Q: A glutamate sits beside a proline on the surface of the target, aminoacrylate peracid reductase RutC. What does a 94-residue minibinder need there?

Target: MAREIIRVEPLSTYLDNWKAPTSAVTRHGDTVYVSGFPPFDPATGEVIDAPIERQTELVLEQMKLCLETAGSSLAHVLKCNVYCTSVEKFAAVNAVYKRYFPVDPPARIFVNVPAWPGHFDIEIDCVAAVK

Starting binder: SLSREERLRLAERVVEAARELIRENYRIVAALHRELRRLGADSDSPEARAVRRAIEAVYERFQRKHGYLLEAYKALKEGDEERAARALEELARQ

Predicted structure:
């Protein structure tokens, strides 16, 4: 079974403009892999300079869009990897995250990273099953 | 010519139009990907090829419309009302 590359516009174009060598989504069989993204303004593709709560909302909305395009959903996420520039933001990130995964949340790790190539604080990627 | 306040209100309307376009595009593309999966992701059938072409066509139309909205937004933010007007006129032709 061949690996599928799934573009999700406008996010795929925003990644291209960032010159990131990354696909928004890949799928193989019943498994979906969603890239992490900067917290893009969904309408313009500018990286938002905003509080961590707003950044977390943006990256999770981007994930939701990608999952649903690929025949999955937030309810079918198996694993999330959360990468954040400060452990002090853990509680704020979790408060937003719980709105997206209120019941039976996926397996998860929260990892502190020193910085991103850009001025923002969080990316989240995931692995999910198709519906 | 527009006041600063009027220009910023118009820029907000342009952003909202972009969000609506993204939601519309998303629903159509998700349905097409669901159909492609039903037909088999690796399929070379005429039906699967037609679905792939439909996805491409939807994205081409989206890219044209979104491109004009983004151009209008940037022009409004820069105070270039003539460039914004031209982009919105081109969008209306799509």
């Amino acid at each position: 079974m061949a690996r599928e590359i799934i573009r999700v516009e406008p996010l795929s174009t925003y990644l291209d403009n960032w010159k990131a060598p990354t696909s928004a989504v890949t799928r193989h069989g019943d498994t979906v892999y969603v890239s992490g993204f900067p917290p893009f303004d969904p309408a313009t593709g500018e990286v938002i300079d905003a509080p961590i709560e707003r950044q977390t909302e943006l990256v999770l909305e981007q994930m939701k869009l990608c999952l649903e395009t690929a025949g999955s959903s937030l309810a079918h996420v198996l694993k999330c990897n959360v990468y954040c520039t400060s452990v002090e933001k853990f509680a704020a990130v979790n408060a937003v995250y719980k709105r997206y995964f209120p019941v039976d949340p996926p397996a998860r790790i929260f990892v502190n990273v020193p910085a991103w190539p850009g001025h923002f604080d969080i990316e989240i990627d995931c692995v999910a099953a198709v519906k | 010519s527009l006041s600063r306040e009027e220009r910023l209100r118009l820029a907000e309307r342009v952003v909202e139009a972009a969000r609506e376009l993204i939601r519309e595009n998303y629903r159509i593309v998700a349905a097409l990907h669901r159909e492609l999966r039903r037909l088999g992701a690796d399929s070379d059938s005429p039906e699967a090829r037609a679905v792939r072409r439909a996805i491409e066509a939807v994205y081409e139309r989206f890219q044209r419309k979104h491109g004009y909205l983004l151009e209008a937004y940037k022009a409004l933010k820069e105070g270039d009302e003539e460039r914004a007007a031209r982009a919105l006129e081109e969008l209306a032709r799509q």

A: Its two helices and connecting loop all meet the target. Every structure here is modelled, and every effect on binding is computed from those models rather than measured.

Q: Each trial mutates the incumbent, the best binder so far. How would it fare with isoleucine 22 to valine, tyrosine 26 to arginine and phenylalanine 62 to isoleucine? On the target, Ile22 touches Pro10, Tyr26 meets Leu65 and Glu68, and Phe62 covers Glu9 and Pro10.

A: Likely far worse, with no reliable placement. Trimming both side chains around target Pro10 may remove needed packing.

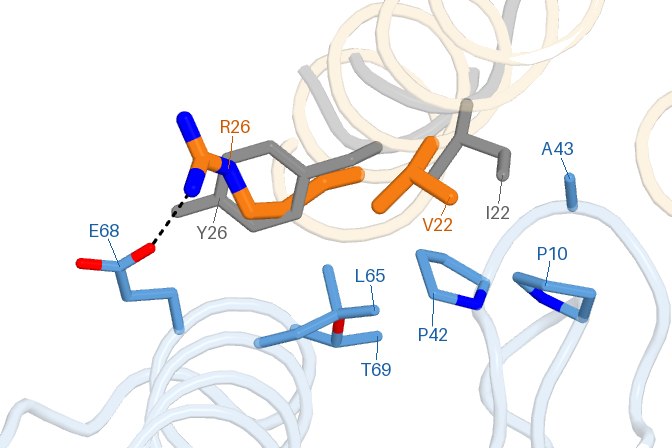
Tyrosine 26 to arginine and isoleucine 22 to valine near target Pro10, Leu65 and Glu68, with old side chains gray, new ones orange and target residues blue. Only one of the repeated predictions is pictured each time, with dashes for its possible hydrogen bonds; the text follows the consensus of the predictions, so the two can differ.

Q: Is binding reinforced by tyrosine 26 to arginine, histidine 33 to glutamine and phenylalanine 62 to leucine? His33, on the first helix, rests against target Ile6.

A: Yes, likely reinforced, and this becomes the incumbent. Arg26 keeps target Leu65 but loses the Glu68 hydrogen bond, Gln33 meets target Thr69, and Leu62 touches target Glu9. These contacts don't explain the gain.

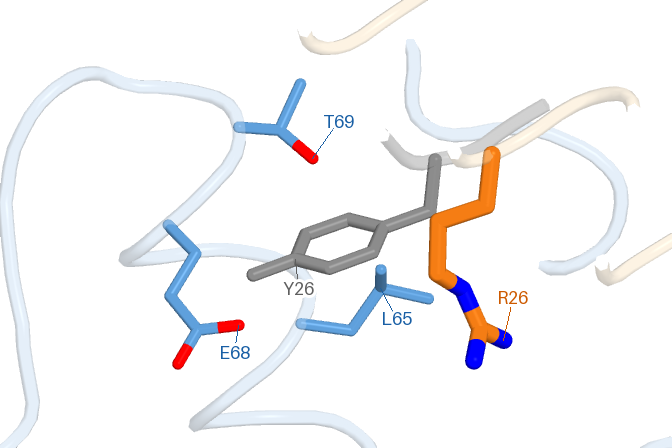
Tyrosine 26 to arginine beside target Leu65, Glu68 and Thr69.

Q: Imagine only glutamine 63 to asparagine, on the second helix, where Gln63 hydrogen-bonds to target Thr13. How would affinity compare?

A: Higher, by prediction, so it stays. Asn63 bonds to both Glu9 and Thr13 of the target, suggesting that the shorter amide fits between them.

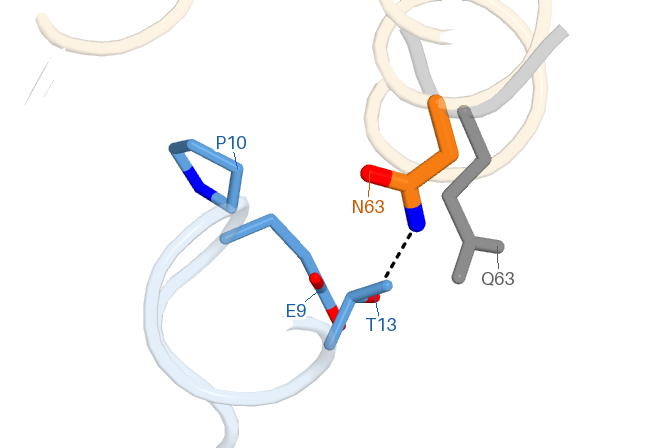
Glutamine 63 to asparagine beside target Glu9 and Thr13.

Q: Gln33 lies against target Thr69. Does glutamine 33 to phenylalanine help or hurt?

A: It is predicted to hurt badly. The ring adds target Ile6, and binder Arg37 gains a salt bridge to target Asp30, but binder Asn63 loses its bond to target Thr13. That loss may outweigh the additions.

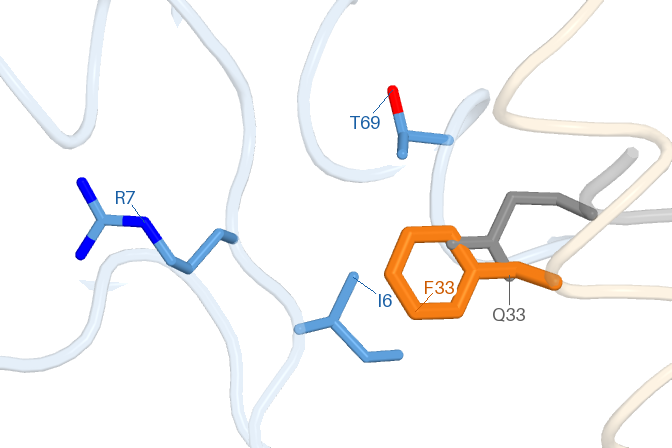
Glutamine 33 to phenylalanine near target Ile6 and Thr69.

Q: Would alanine 18 to methionine, glutamine 33 to serine and alanine 41 to tryptophan make binding worse or better? Ala18 grazes target Ala43, and Ala41, in the loop, grazes target Glu4 and Arg27.

A: Probably neither, so the incumbent stands. Met18 settles against target Ala43 and Trp41 against target Arg27, Ala70 and Gly71, while Ser33 hardly reaches target Thr69. Gains and losses may cancel.

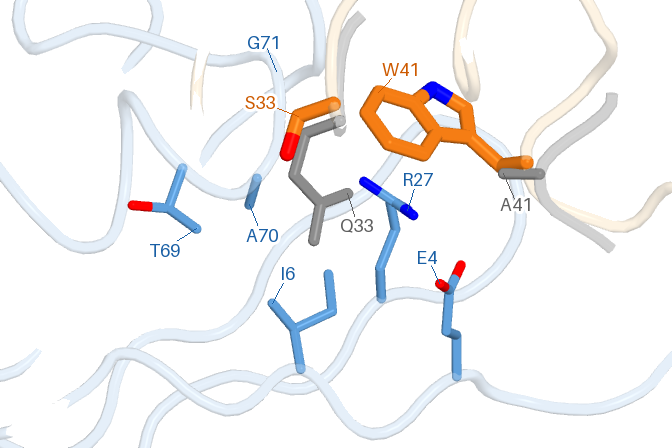
Alanine 41 to tryptophan and glutamine 33 to serine near target Arg27, Thr69 and Ala70.

Q: How would the binder fare with tyrosine 59 to serine, leucine 70 to tyrosine and tyrosine 73 to phenylalanine? Tyr59 lies along target Arg7, Val8 and Glu9, bonding to the Arg7 backbone. The others touch target Thr44.

A: Likely far worse, with no dependable docking. Disturbing both ends of the second helix's contact face may be too much.

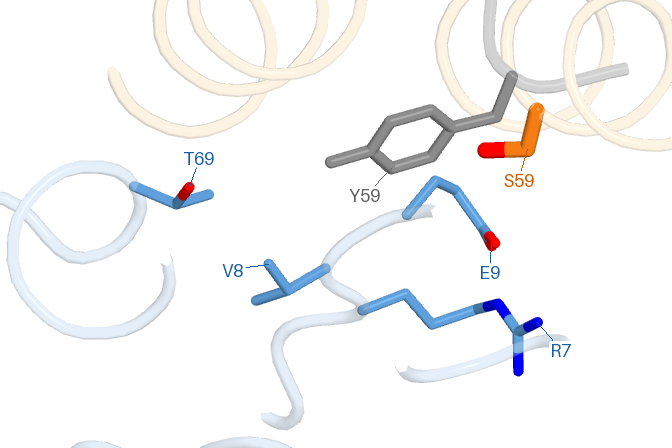
Tyrosine 59 to serine beside target Arg7, Val8 and Glu9.

Q: Is the interaction reinforced by alanine 18 to isoleucine, near target Ala43, with tyrosine 59 to aspartate, along that Arg7 stretch?

A: Likely so, and both carry forward. Ile18 presses on target Ala43, and binder Leu62 gains target Pro10. Asp59 touches the like-charged target Glu9, so better nonpolar packing may be outweighing some repulsion.

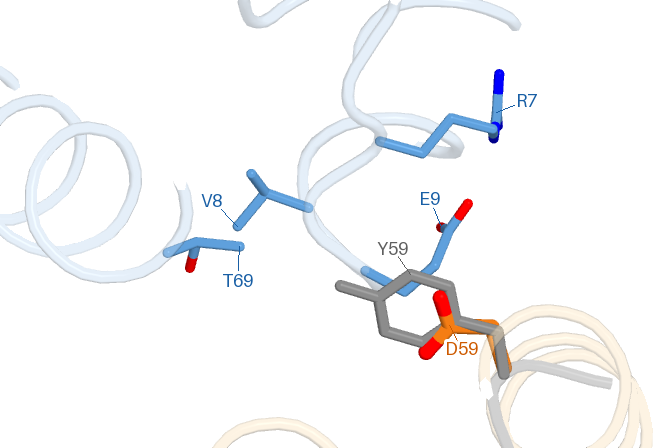
Tyrosine 59 to aspartate beside target Arg7, Val8 and Glu9.

Q: Imagine just alanine 41 to proline, where the loop skims target Glu4 and Arg27. How would affinity compare?

A: Predicted affinity is roughly unchanged, and alanine stays. Proline skims the same residues, apparently adding little.

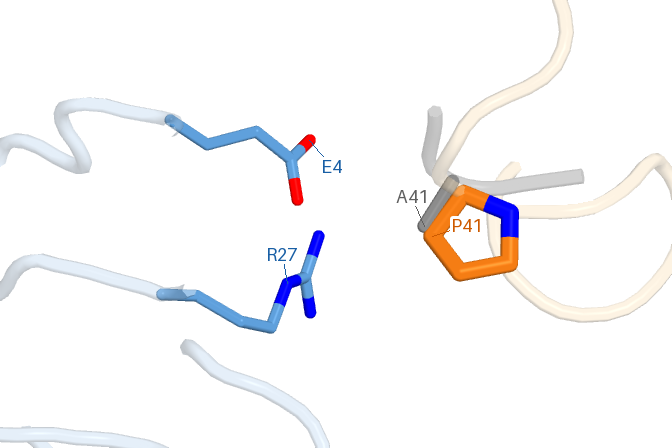
Alanine 41 to proline near target Glu4 and Arg27.

Q: Does isoleucine 18 to methionine, against target Ala43, help or hurt?

A: Neither, in the model, so isoleucine remains. Methionine makes the same contact, suggesting that either sizeable nonpolar chain can cover that methyl group.

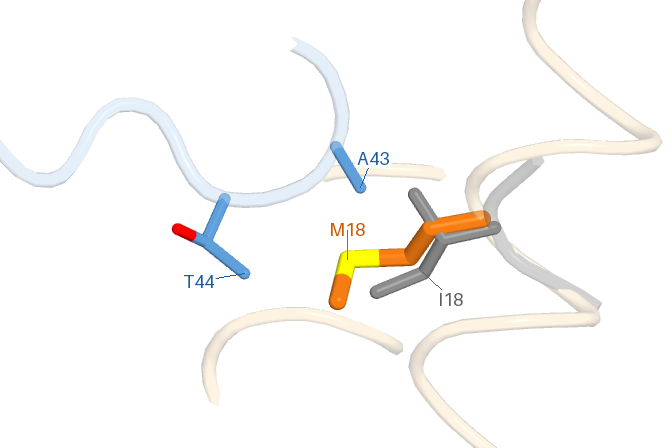
Isoleucine 18 to methionine near target Ala43 and Thr44.

Q: Gln33 now only brushes target Thr69. Would glutamine 33 to serine be worse or better?

A: Neither is expected, and it isn't adopted. Serine makes no lasting contact, but there was probably little to lose.

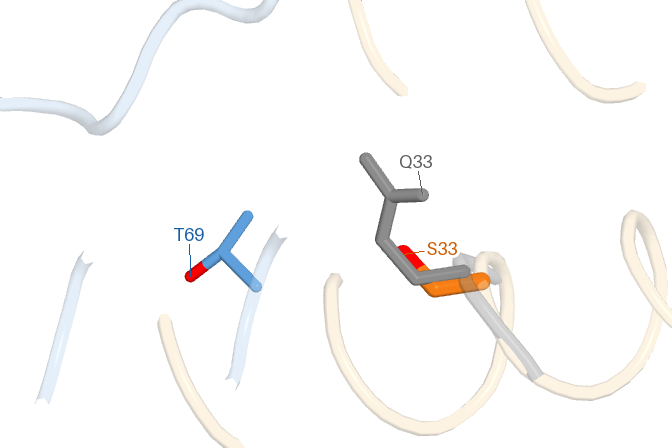
Glutamine 33 to serine near target Thr69.

Q: How would glutamine 33 to alanine fare at the same spot?

A: Likely on par with the incumbent, which stays. Alanine also brushes target Thr69, so the amide seems dispensable.

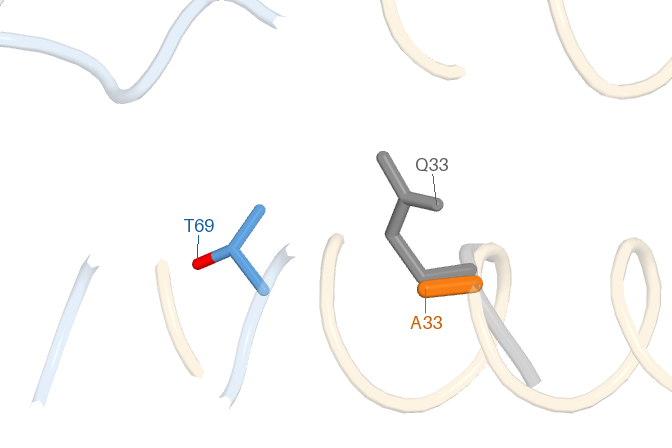
Glutamine 33 to alanine near target Thr69.

Q: Is binding reinforced by isoleucine 18 to valine with arginine 19 to proline? Ile18 sits against target Ala43, which Arg19 just reaches.

A: No, likely severely undermined. Val18 keeps that contact, but the binder shifts, parting its Leu62 from target Pro10 and breaking its Asn63 bond to target Thr13. Proline, lacking a backbone amide hydrogen, may distort the first helix.

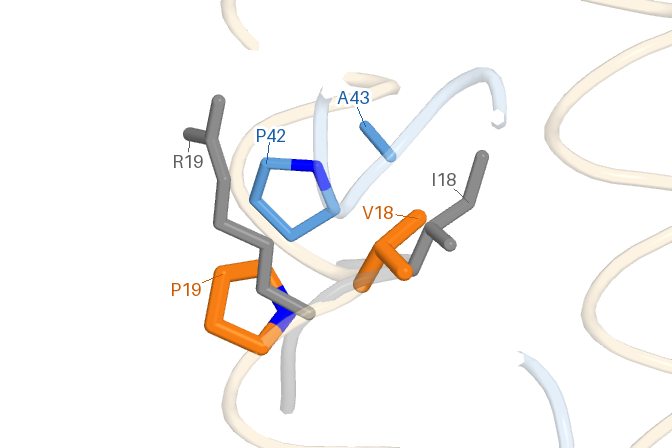
Isoleucine 18 to valine and arginine 19 to proline near target Pro42 and Ala43, with the old binder overlaid on the new pose.

Q: Imagine reverting isoleucine 18 to alanine, leucine 62 to phenylalanine and asparagine 63 to glutamine. Together they touch target Ala43, Glu9, Pro10 and Thr13. How would affinity compare?

A: Predicted affinity is much lower. Phe62 keeps leucine's partners, but Ala18 scarcely reaches target Ala43, and Gln63 bonds to target Glu9 without Thr13. Both losses plausibly contribute.

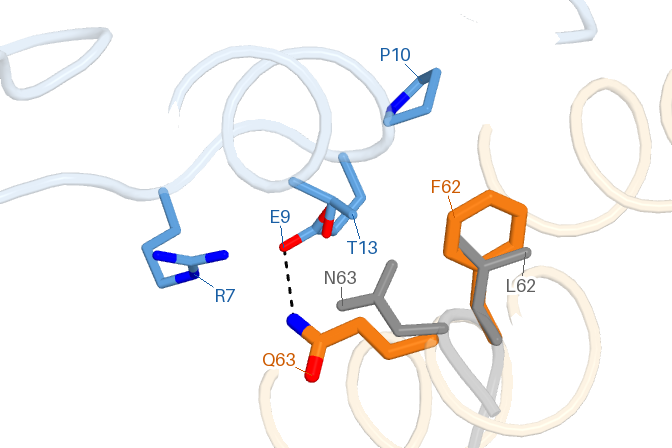
Asparagine 63 to glutamine and leucine 62 to phenylalanine near target Glu9, Pro10 and Thr13.

Q: Do valine 15 to tyrosine, alanine 41 to arginine and asparagine 63 to tyrosine help or hurt? Val15 grazes target Ala43, Ala41 skims target Glu4 and Arg27, and Asn63 bridges target Glu9 and Thr13.

A: They likely hurt. Tyr15 hydrogen-bonds to target Asp41, and Arg41 pairs with target Asp30, though close to the target's positive Arg27. Tyr63 loses both of asparagine's hydrogen bonds, perhaps the greater cost.

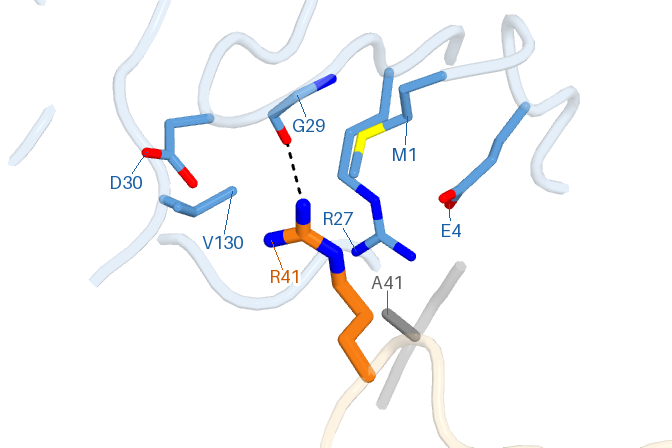
Alanine 41 to arginine near target Arg27, Gly29 and Asp30.

Q: Would asparagine 25 to aspartate, leucine 62 to tryptophan and lysine 74 to glutamate be worse or better? Asn25 brushes target Glu9, Leu62 covers it and Pro10, and Lys74 has no stable partner.

A: Far worse by prediction, with no trustworthy pose. Added bulk and negative charge near target Glu9 are both suspects.

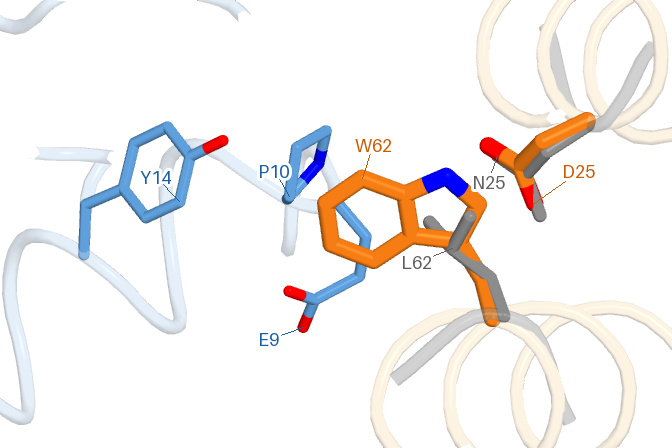
Leucine 62 to tryptophan and asparagine 25 to aspartate near target Glu9 and Pro10, with the variant overlaid on the earlier pose.

Q: How would leucine 62 to tyrosine fare alone, over target Glu9 and Pro10?

A: Likely far worse. Tyrosine touches the same pair, so contacts don't explain it. A rigid ring may fit less well than leucine.

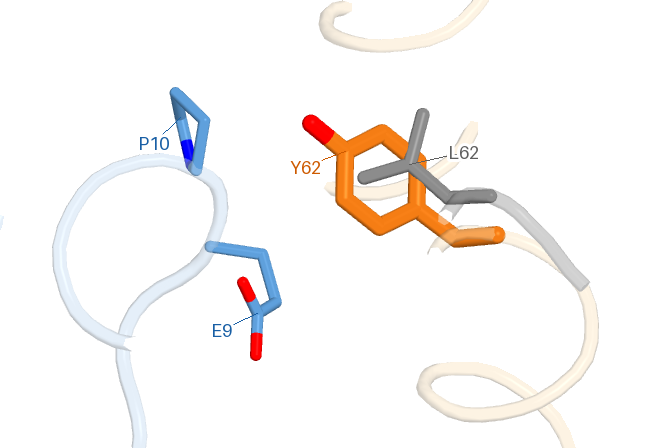
Leucine 62 to tyrosine beside target Glu9 and Pro10.

Q: Is binding reinforced by glutamine 33 to isoleucine, aspartate 42 to glutamate and leucine 62 to glutamine? Asp42, in the loop, lightly touches target Met1 and Glu4.

A: No, likely undermined. Ile33 meets target Thr69 and Glu42 meets target Met1, but Glu42 also nears the target's negative Asp30, and Gln62 loses steady contact. Repulsion and lost packing could each matter.

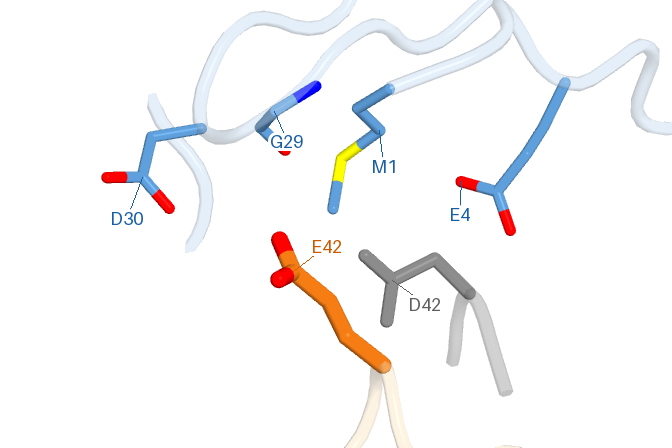
Aspartate 42 to glutamate near target Met1, Glu4 and Asp30.

Q: Imagine alanine 30 to serine, glutamine 33 to phenylalanine and alanine 41 to proline. Ala30 has no regular partner, Gln33 grazes target Thr69, and Ala41 skims target Glu4 and Arg27. How would affinity compare?

A: Predicted affinity is higher, and all three are kept. Phe33 covers target Ile6 and Thr69, Pro41 leans on target Arg27, and Ser30 has no steady contact. Binder Asp42 gains a salt bridge to target Arg27, and binder Arg37 bonds to the target's Thr69 backbone. Alone, Phe33 fared far worse in an earlier incumbent and Pro41 was neutral, so the benefit seems to depend on context.

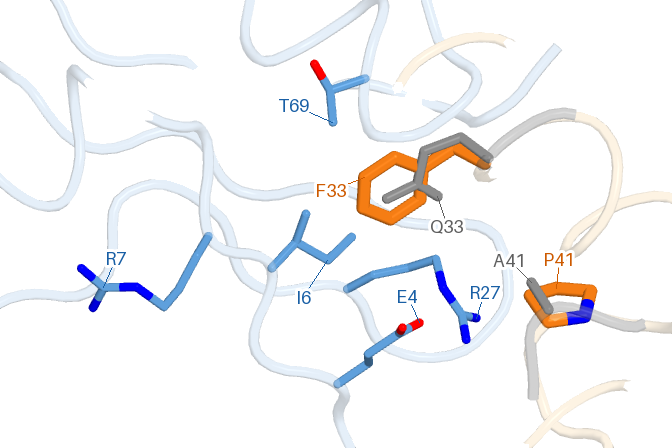
Glutamine 33 to phenylalanine and alanine 41 to proline near target Ile6, Arg27 and Thr69.

Q: Do arginine 26 to isoleucine, aspartate 42 to tryptophan and aspartate 59 to histidine help or hurt? Arg26 touches target Leu65 and bonds to Thr69, Asp42 meets target Met1 and Arg27, and Asp59 touches target Glu9.

A: They are predicted to hurt greatly. Ile26 keeps target Leu65, Trp42 lies along target Ala2 through Glu4, and His59 meets target Arg7 and Glu9. That packing probably cannot replace the lost hydrogen bonds to target Thr69 and salt bridge to target Arg27.

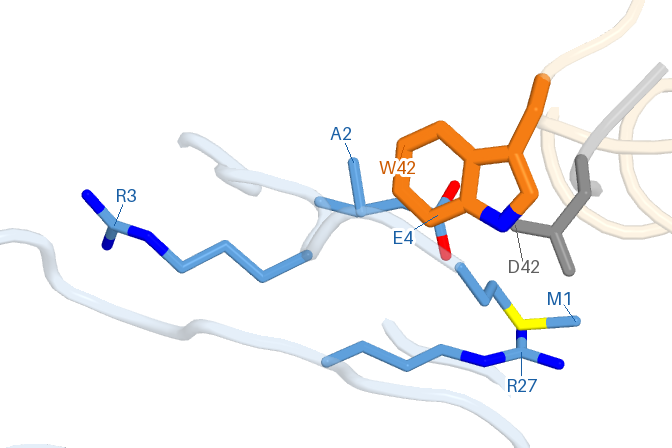
Aspartate 42 to tryptophan near target Ala2, Arg3, Glu4 and Arg27.

Q: Which design is best overall?

A: The incumbent carrying Ile18, Arg26, Ser30, Phe33, Pro41, Asp59, Leu62 and Asn63. It is predicted to bind far better than the start, with a confidently modelled interface.

Final binder: SLSREERLRLAERVVEAIRELIRENRRIVSALFRELRRLGPDSDSPEARAVRRAIEAVDERLNRKHGYLLEAYKALKEGDEERAARALEELARQ

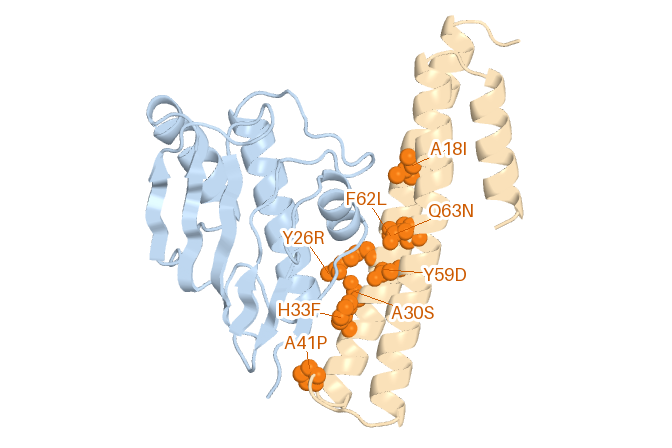
The final complex, with the target pale blue, the binder pale orange and side chains that differ from the start as orange spheres.

Q: What does this target want from a binder?

A: Around target Glu9, Pro10 and Thr13, the predictions favor leucine at binder position 62 and a short, hydrogen-bonding asparagine at 63, with Ile22 alongside. They favor isoleucine or methionine at 18 against target Ala43. Binder His66 holds target Tyr14, and Leu70 and Tyr73 cover target Thr44, though none of these three is tested alone.

Across the interface, the favored combination sets binder Arg26, Phe33 and Arg37 around target Thr69, and binder Pro41 and an acidic Asp42 against target Arg27. The predictions discourage aromatic rings or glutamine at 62, proline at 19 within the helix, and any added contact that costs Asn63 its bond to target Thr13.